# Redesigning a minibinder against a plasmid stabilization system protein

The target was a plasmid stabilization system protein from Cyanophyceae.

Target sequence: MGTYSFSDAALADLETISVSLSEINPDLAIRFFEKVRDKCRQFAQFPNMGKNYSHIKTNLRGLIVENHIIFYFPRPDGIDIVRIINGYRDLESLNI

Starting binder sequence: ERFIEIEDDNRFVSIFLKRVRKRAKSIEERFEEFVYNNPEDFDEDDAIFEDDDDDDDDEDDDDDAAIFIRIRKRKLKLMSQFVERILEIVEQQQ

Modelled complex:
Amino acid sequence: MGTYSFSDAALADLETISVSLSEINPDLAIRFFEKVRDKCRQFAQFPNMGKNYSHIKTNLRGLIVENHIIFYFPRPDGIDIVRIINGYRDLESLNI
Amino acid sequence: ERFIEIEDDNRFVSIFLKRVRKRAKSIEERFEEFVYNNPEDFDEDDAIFEDDDDDDDDEDDDDDAAIFIRIRKRKLKLMSQFVERILEIVEQQQ
Repeated sequence: MGTYSFSDAALADLETISVSLSEINPDLAIRFFEKVRDKCRQFAQFPNMGKNYSHIKTNLRGLIVENHIIFYFPRPDGIDIVRIINGYRDLESLNI
Repeated sequence: ERFIEIEDDNRFVSIFLKRVRKRAKSIEERFEEFVYNNPEDFDEDDAIFEDDDDDDDDEDDDDDAAIFIRIRKRKLKLMSQFVERILEIVEQQQ
């Protein structure tokens, strides 16, 4: 079974996004957290399913959850999540 | 670039809950410091979780400190509800 891991930056991203959503409605924050978890588990089984973002950083891929992109590196046995970024930002200016 | 391995869903929720609780505590500590430094602007006996939704304040005399306190109280209330919802998810799933 594929596995997934989070960098400290990705955990901070998730925390910040979820807290911001909770200030609107705690149920929104919970739903976002659960979708992130489910997608990470899914993509850990199929690490190369995500969109190719190699033009930003070598071997970088991404998957989408509710207007956010979860950036990750695939590995033979899963994925390593590096950042979670609002998809409306200028992705070319990101420091990943 | 260190990565924290997520071995199962309970581990993920536990890591996330710990981070959210730490953030809530940090916000609470800053709120208490602000209130301590601005005692004349606040009801110091009111808990952060006090419900104060019965005011119709369109033209009251609130200064910037009072507005900051009201916003901070609301944020802490919602954070507490969020923490409780995370805890319920863990308990309901198992």

Every structure and every effect on binding described here was computed, not measured in an experiment.

## 1. Candidate F82R

The mutation F82R replaced a phenylalanine in the binder's third helix that lay against target S18, S22, A29 and I30. Predicted binding weakened sharply relative to the baseline, the starting design. No reliable bound arrangement emerged, possibly because these uncharged target residues offered nothing to compensate for burying an arginine.

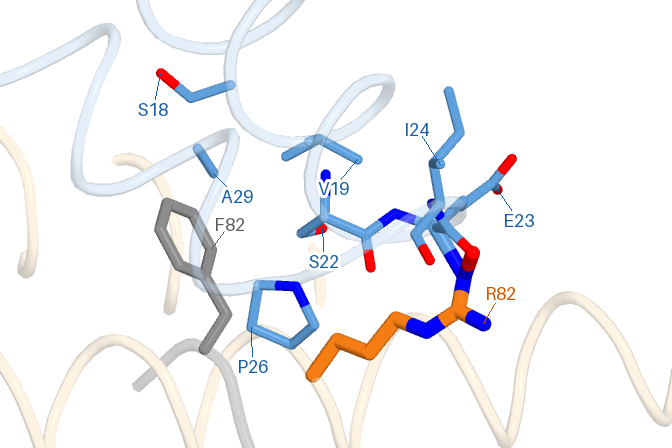
F82R near target S18, S22, P26 and A29, with the old side chain gray, the new one orange and target residues blue. Here and below, any dashes link polar atoms that lie close in one sampled model; the text follows the consensus of the predictions, so the two can differ.

## 2. Candidate I6L with R19K

Binder I6, in a loop, met target Y4 through packing and a backbone hydrogen bond. Binder R19, in the first helix, touched target L11 and formed salt bridges with D8 and E15. With I6L and R19K, computed affinity moved steeply downward. The complex could not be modelled with confidence. Both mutations conserved chemical class, so side-chain geometry may have mattered, but neither was tested alone.

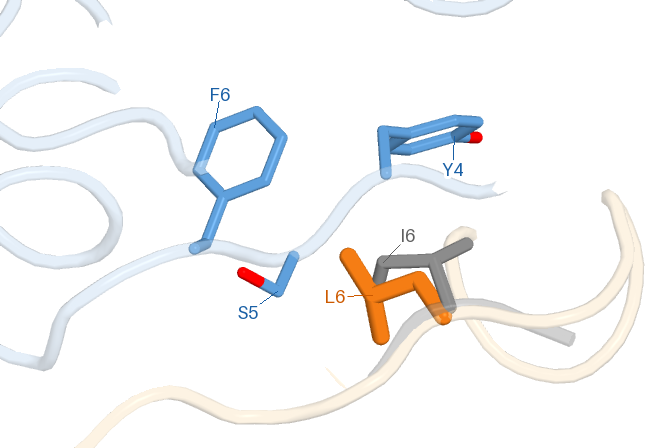
I6L beside target Y4, S5 and F6.

## 3. Candidate E5L with R19W

E5L replaced a binder strand residue that hydrogen-bonded to target T3 and paired with R75, while R19W replaced the arginine bridging target D8 and E15. Once both were introduced, the design became a far weaker predicted binder. Its placement was uncertain. Neither new side chain could form a salt bridge, a plausible cost that could not be assigned to one position.

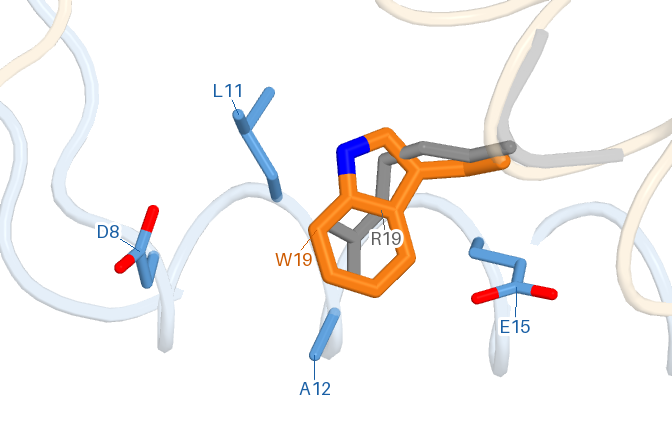
R19W near target D8, L11, A12 and E15.

## 4. Candidate F16R

F16R changed a residue of the binder's first helix that nestled among target L14, S18 and F33. The prediction was for much weaker binding than the baseline. No dependable complex was obtained, and a charged side chain probably suited this largely hydrophobic patch poorly.

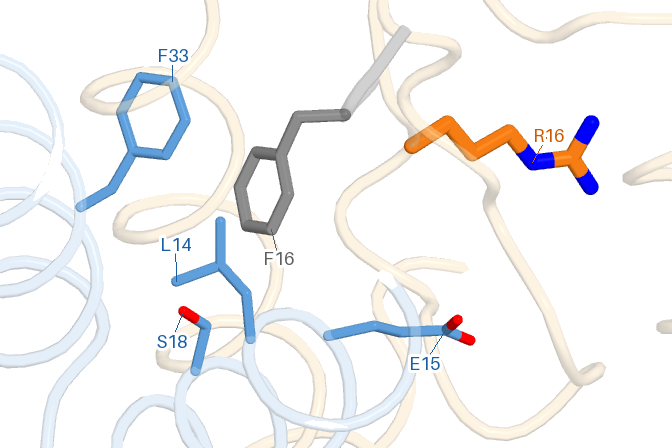
F16R laid onto the earlier design's pose, with target L14, E15, S18 and F33.

## 5. Candidate D9L with I86Y

Binder D9, in the first helix, rested against target R37 and formed a salt bridge with R41. Binder I86, in the third helix, touched target I30. D9L and I86Y together sent predicted binding sharply downward. The new contacts could not be established. Either the lost negative charge or the bulkier tyrosine could have been responsible.

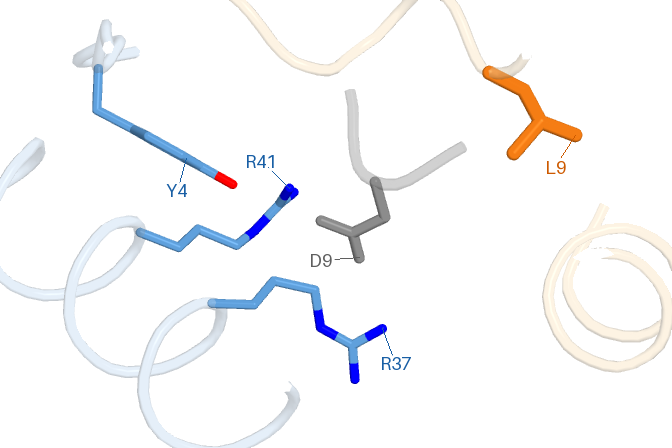
D9L laid onto the earlier design's pose, with target Y4, R37 and R41.

## 6. Candidate K75E with F82M

In the binder's third helix, K75 lay against target E23, and F82 covered target S18, S22, A29 and I30. With K75E and F82M in place, the design was expected to bind more weakly. The methionine kept the ring's contacts except target I30, and binder I86 gained contact with target F33. The new glutamate sat close to target E23, so charge repulsion, reduced packing or both may have contributed.

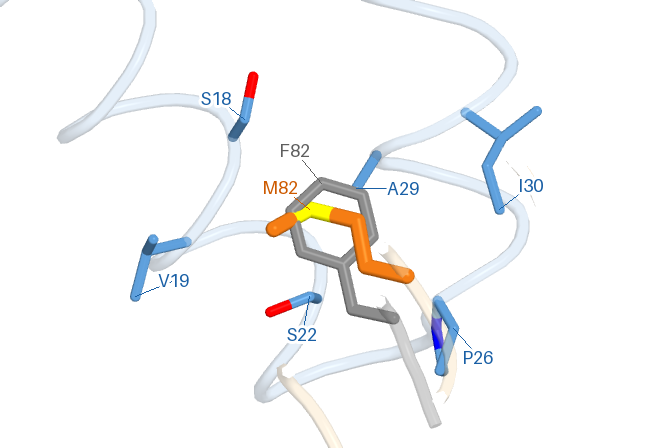
F82M among target S18, S22, A29 and I30.

## 7. Candidate D9Q with F82L

D9Q neutralized the binder's partner for target R37 and R41, and F82L removed the ring spanning target S18, S22, A29 and I30. Modelled binding fell far below the baseline.

The glutamine touched and hydrogen-bonded to target R37 but lost the R41 salt bridge, and the leucine retained only target S18. Binder R23, K75 and L78 also lost their packing with target V19, E23 and P26, respectively. The pair appeared to loosen the interface beyond the mutated sites.

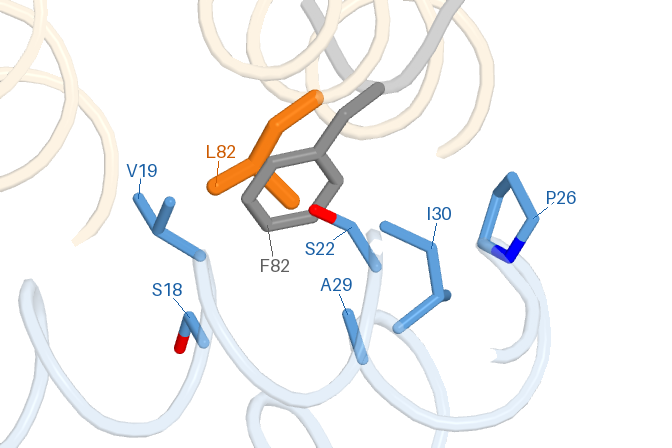
F82L among target S18, S22, A29 and I30.

## 8. Candidate R2L

R2L altered a binder loop residue that only grazed target F6, S7 and D8. Predicted binding showed no clear movement, and the starting design remained the baseline. The leucine was just as marginal, suggesting that this position contributed little with either side chain.

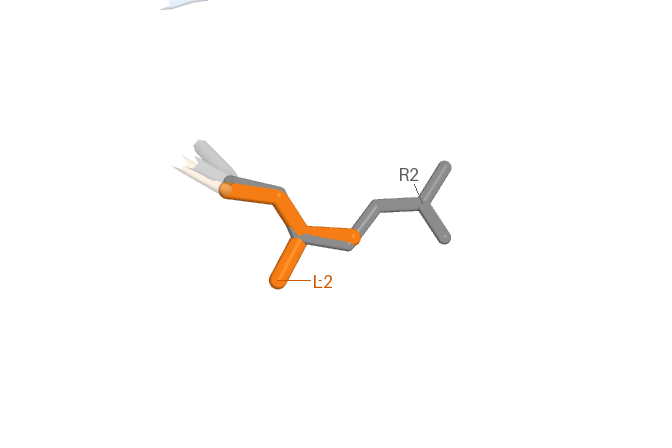
R2L, with no target residue close enough to be drawn.

## 9. Candidate E40V

E40V replaced a binder loop glutamate that had no persistent contact with the target. Once it was introduced, the design became a tighter predicted binder and was adopted as the baseline.

The valine made no lasting target contact either. Elsewhere, binder R72 gained a salt bridge with target E23, while binder R23 and F82 gained packing against target T16 and P26, respectively. The effect was presumably indirect, and the contacts did not explain how it arose.

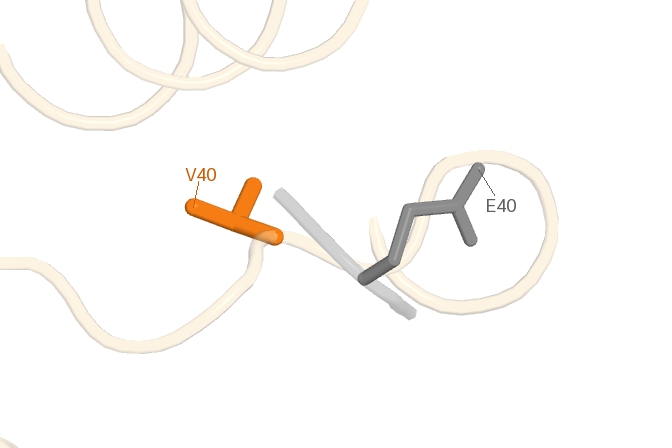
E40V, with the old binder laid onto the new pose and no target residue near enough to show.

## 10. Candidate I4V

I4V shortened a binder strand residue whose backbone hydrogen-bonded to that of target F6. Predicted binding was essentially unchanged from the E40V baseline, and the mutation was not kept. The valine preserved the bond and touched target L11, while binder R19 lost its salt bridge with target D8. Both side chains are beta-branched and suit strands, which may explain the tolerance.

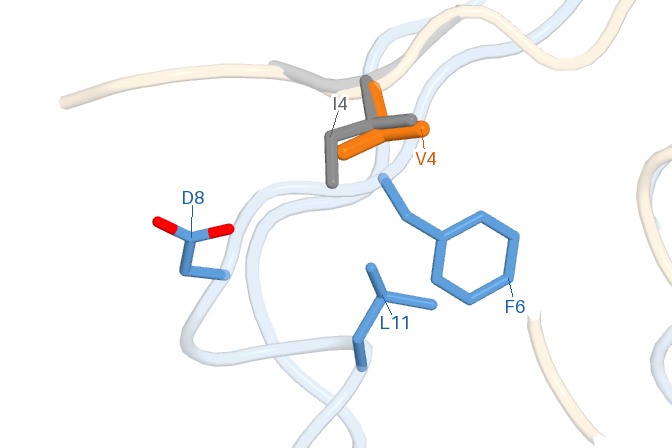
I4V near target F6, D8 and L11.

## 11. Candidate M79I

M79I changed a residue in the binder's third helix that leaned on target V19. Computed affinity stayed about level, so the baseline stood. The isoleucine reached both V19 and E23 of the target, while binder F82 lost contact with target P26. Either hydrophobic side chain seemed adequate here.

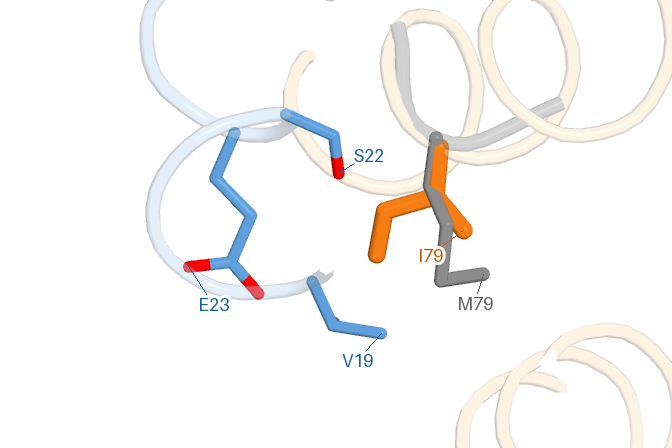
M79I beside target V19, S22 and E23.

## 12. Candidate F12L

Binder F12, in the first helix, sat among target Y4, F6, L14, F33 and R37. With F12L, the design was predicted to be neither appreciably tighter nor weaker, and it was not carried forward.

The leucine kept all those partners but L14. Binder V13 gained contact with target R37, while binder R72 and F82 lost their links to target E23 and P26. Despite its many neighbors, this position apparently did not require an aromatic ring.

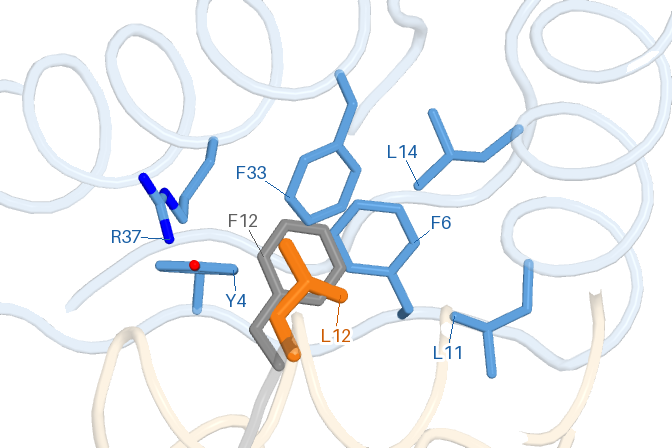
F12L among target Y4, F6, L14, F33 and R37.

## 13. Candidate L78G

L78G removed a side chain in the binder's third helix that rested on target E23 and P26. Binding was predicted to weaken greatly against the baseline.

The glycine only brushed target S22 and P26. Binder I86 gained contact with target F33, but binder F12, R23 and R72 lost interactions with target Y4, T16 and E23, respectively. Glycine leaves a gap and tends to destabilize helices, and either effect could have unsettled the interface.

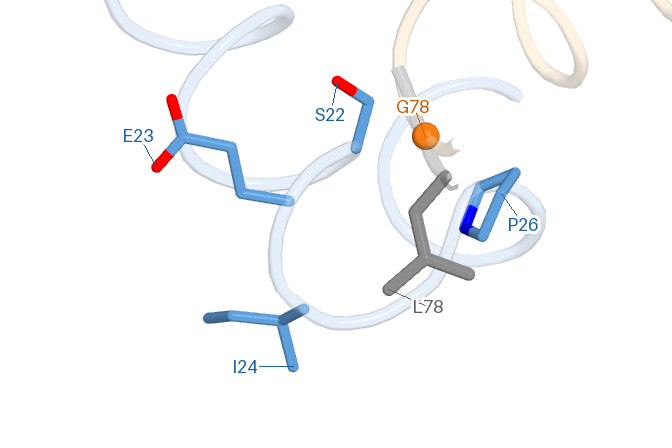
L78G near target S22, E23, I24 and P26.

## 14. Candidate F16V with L78Q

F16V shrank the binder residue touching target L14, S18 and F33, and L78Q put a polar group in place of the leucine on target E23 and P26. The predicted direction of binding was steeply downward.

The valine reached only target F33. The glutamine kept the leucine's contacts and added a hydrogen bond to the backbone of target I24. Binder I6 gained a contact, while binder F12, R19 and R23 lost interactions. Reduced packing at position 16 was a plausible cause, though the glutamine could not be ruled out.

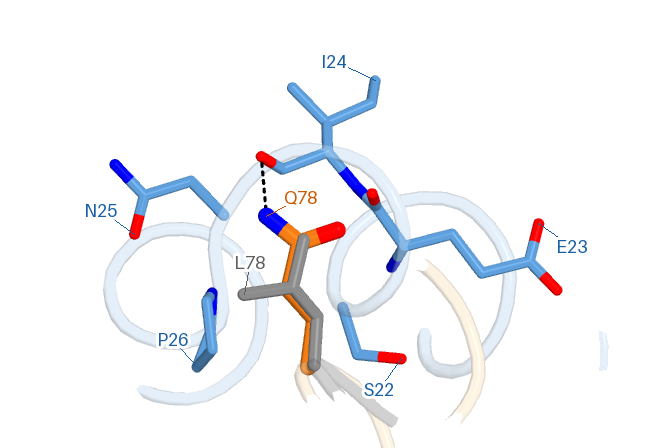
L78Q beside target E23, I24, N25 and P26.

## 15. Candidate E59L with L78G

E59L changed a binder loop residue with no stable target contact, and L78G again removed the leucine on target E23 and P26. Carrying both, the design became a much weaker binder in the prediction.

Binder L59 found no steady partner, and G78 scarcely reached the target. The losses seen with L78G alone recurred, although binder K75 paired with target E23 and binder I86 met target I30 and F33. The glycine was probably sufficient to explain the decline.

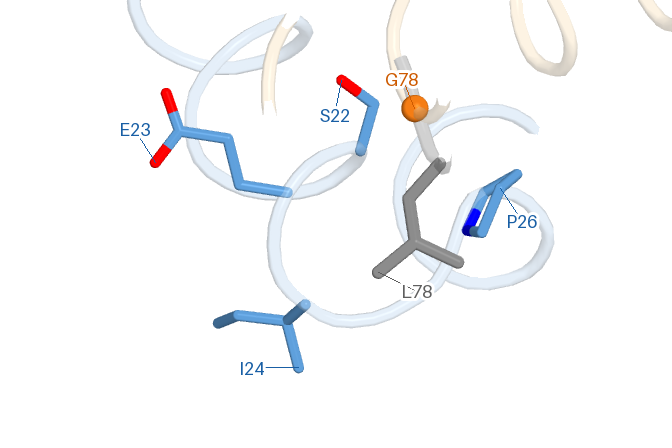
L78G with target S22, E23, I24 and P26.

## 16. Candidate E5M

E5M replaced the binder strand glutamate that bonded to target T3 and R75. Predicted binding roughly matched the baseline, which was retained.

The methionine traded those polar bonds for packing against target S5. Contacts shifted elsewhere too, with binder D9 moving its packing from target R37 to R41. The glutamate thus seemed dispensable, hinting that R19W was the costlier mutation in candidate 3, although leucine and methionine need not behave alike.

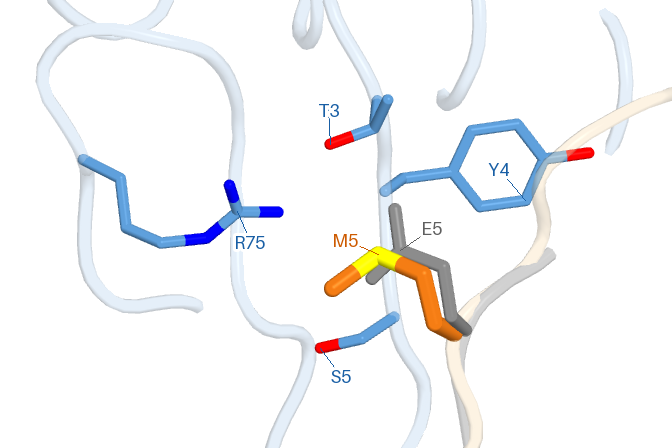
E5M near target T3, Y4, S5 and R75.

## 17. Candidate V13L with K75A

Binder V13, in the first helix, touched target F33, and binder K75, in the third, touched target E23. V13L and K75A moved predicted binding upward, and both joined E40V in the baseline.

Each new residue kept its predecessor's partner, while binder V20 gained contact with target V19 and binder L78 with target I24. Leucine and alanine both favor helices and may have helped these settle against the target, but their separate contributions were unknown.

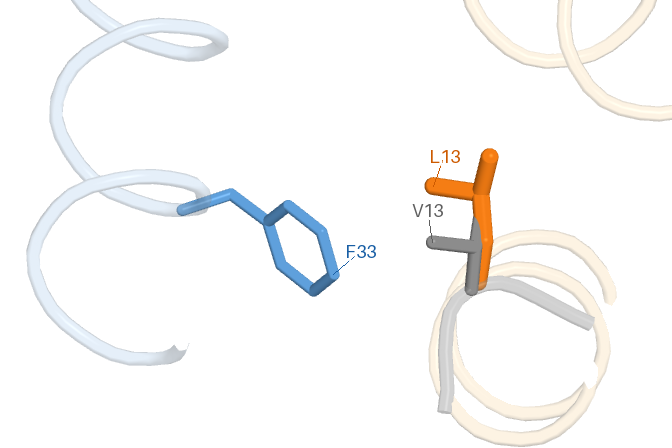
V13L beside target F33.

## 18. Candidate D9Y

D9Y replaced the binder aspartate that lay against target R37 and paired with R41. Once it was introduced, the design was expected to bind far more weakly, and the baseline stood. No trustworthy arrangement was found. Bulk may have contributed, but loss of negative charge was the feature shared with the leucine and glutamine tried here.

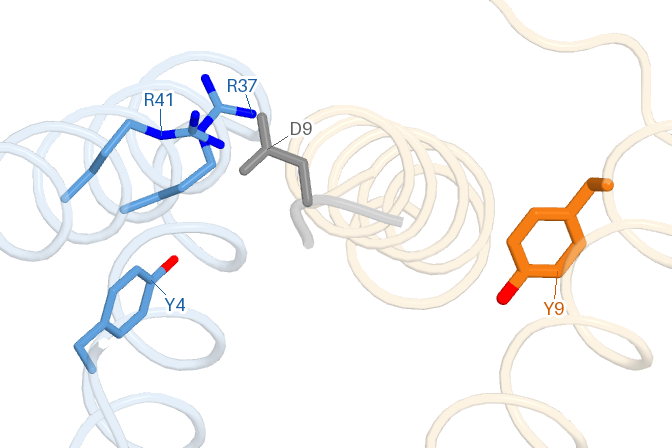
D9Y laid onto the earlier design's pose, with target Y4, R37 and R41.

## The final design

The best design was candidate 17, carrying V13L, E40V and K75A. Its interface was modelled with confidence, and it was predicted to bind far better than the start.

Final binder sequence: ERFIEIEDDNRFLSIFLKRVRKRAKSIEERFEEFVYNNPVDFDEDDAIFEDDDDDDDDEDDDDDAAIFIRIRKRALKLMSQFVERILEIVEQQQ

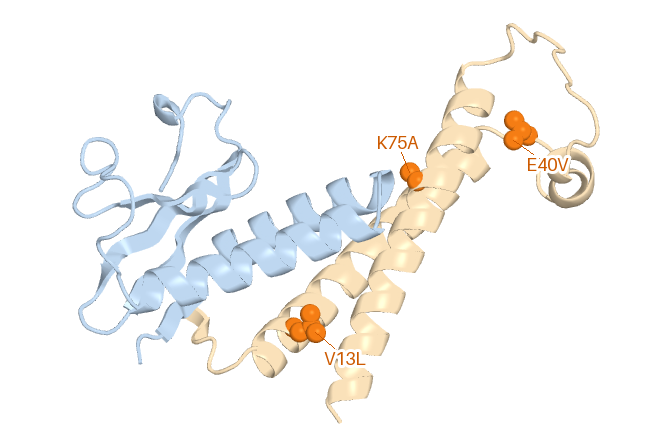
The final complex, with the target pale blue, the binder pale orange and side chains that differ from the start as orange spheres.

## What this target wants from a binder

The predictions favored hydrophobic contacts from the binder's first and third helices: phenylalanine at 16 against target L14 and F33, phenylalanine at 82 across target S18, S22, A29 and I30, and leucine at 78 beside target E23 and P26. Binder positions 12 and 79 tolerated another hydrophobic residue, and leucine at 13 with alanine at 75 was favored as a pair.

Around this core, binder positions 4 and 6 made backbone hydrogen bonds to the target's strand. The favored designs also kept binder D9 opposite target R41 and binder R19 near target D8 and E15, though R19 was never mutated alone. Valine at binder position 40 was favored without any steady contact.

The predictions argued against arginine at binder positions 16 and 82, glycine at 78 and an uncharged residue at 9. With less certainty, because the mutations came in pairs, they also disfavored smaller side chains at 16 and 82 and a negative charge facing target E23.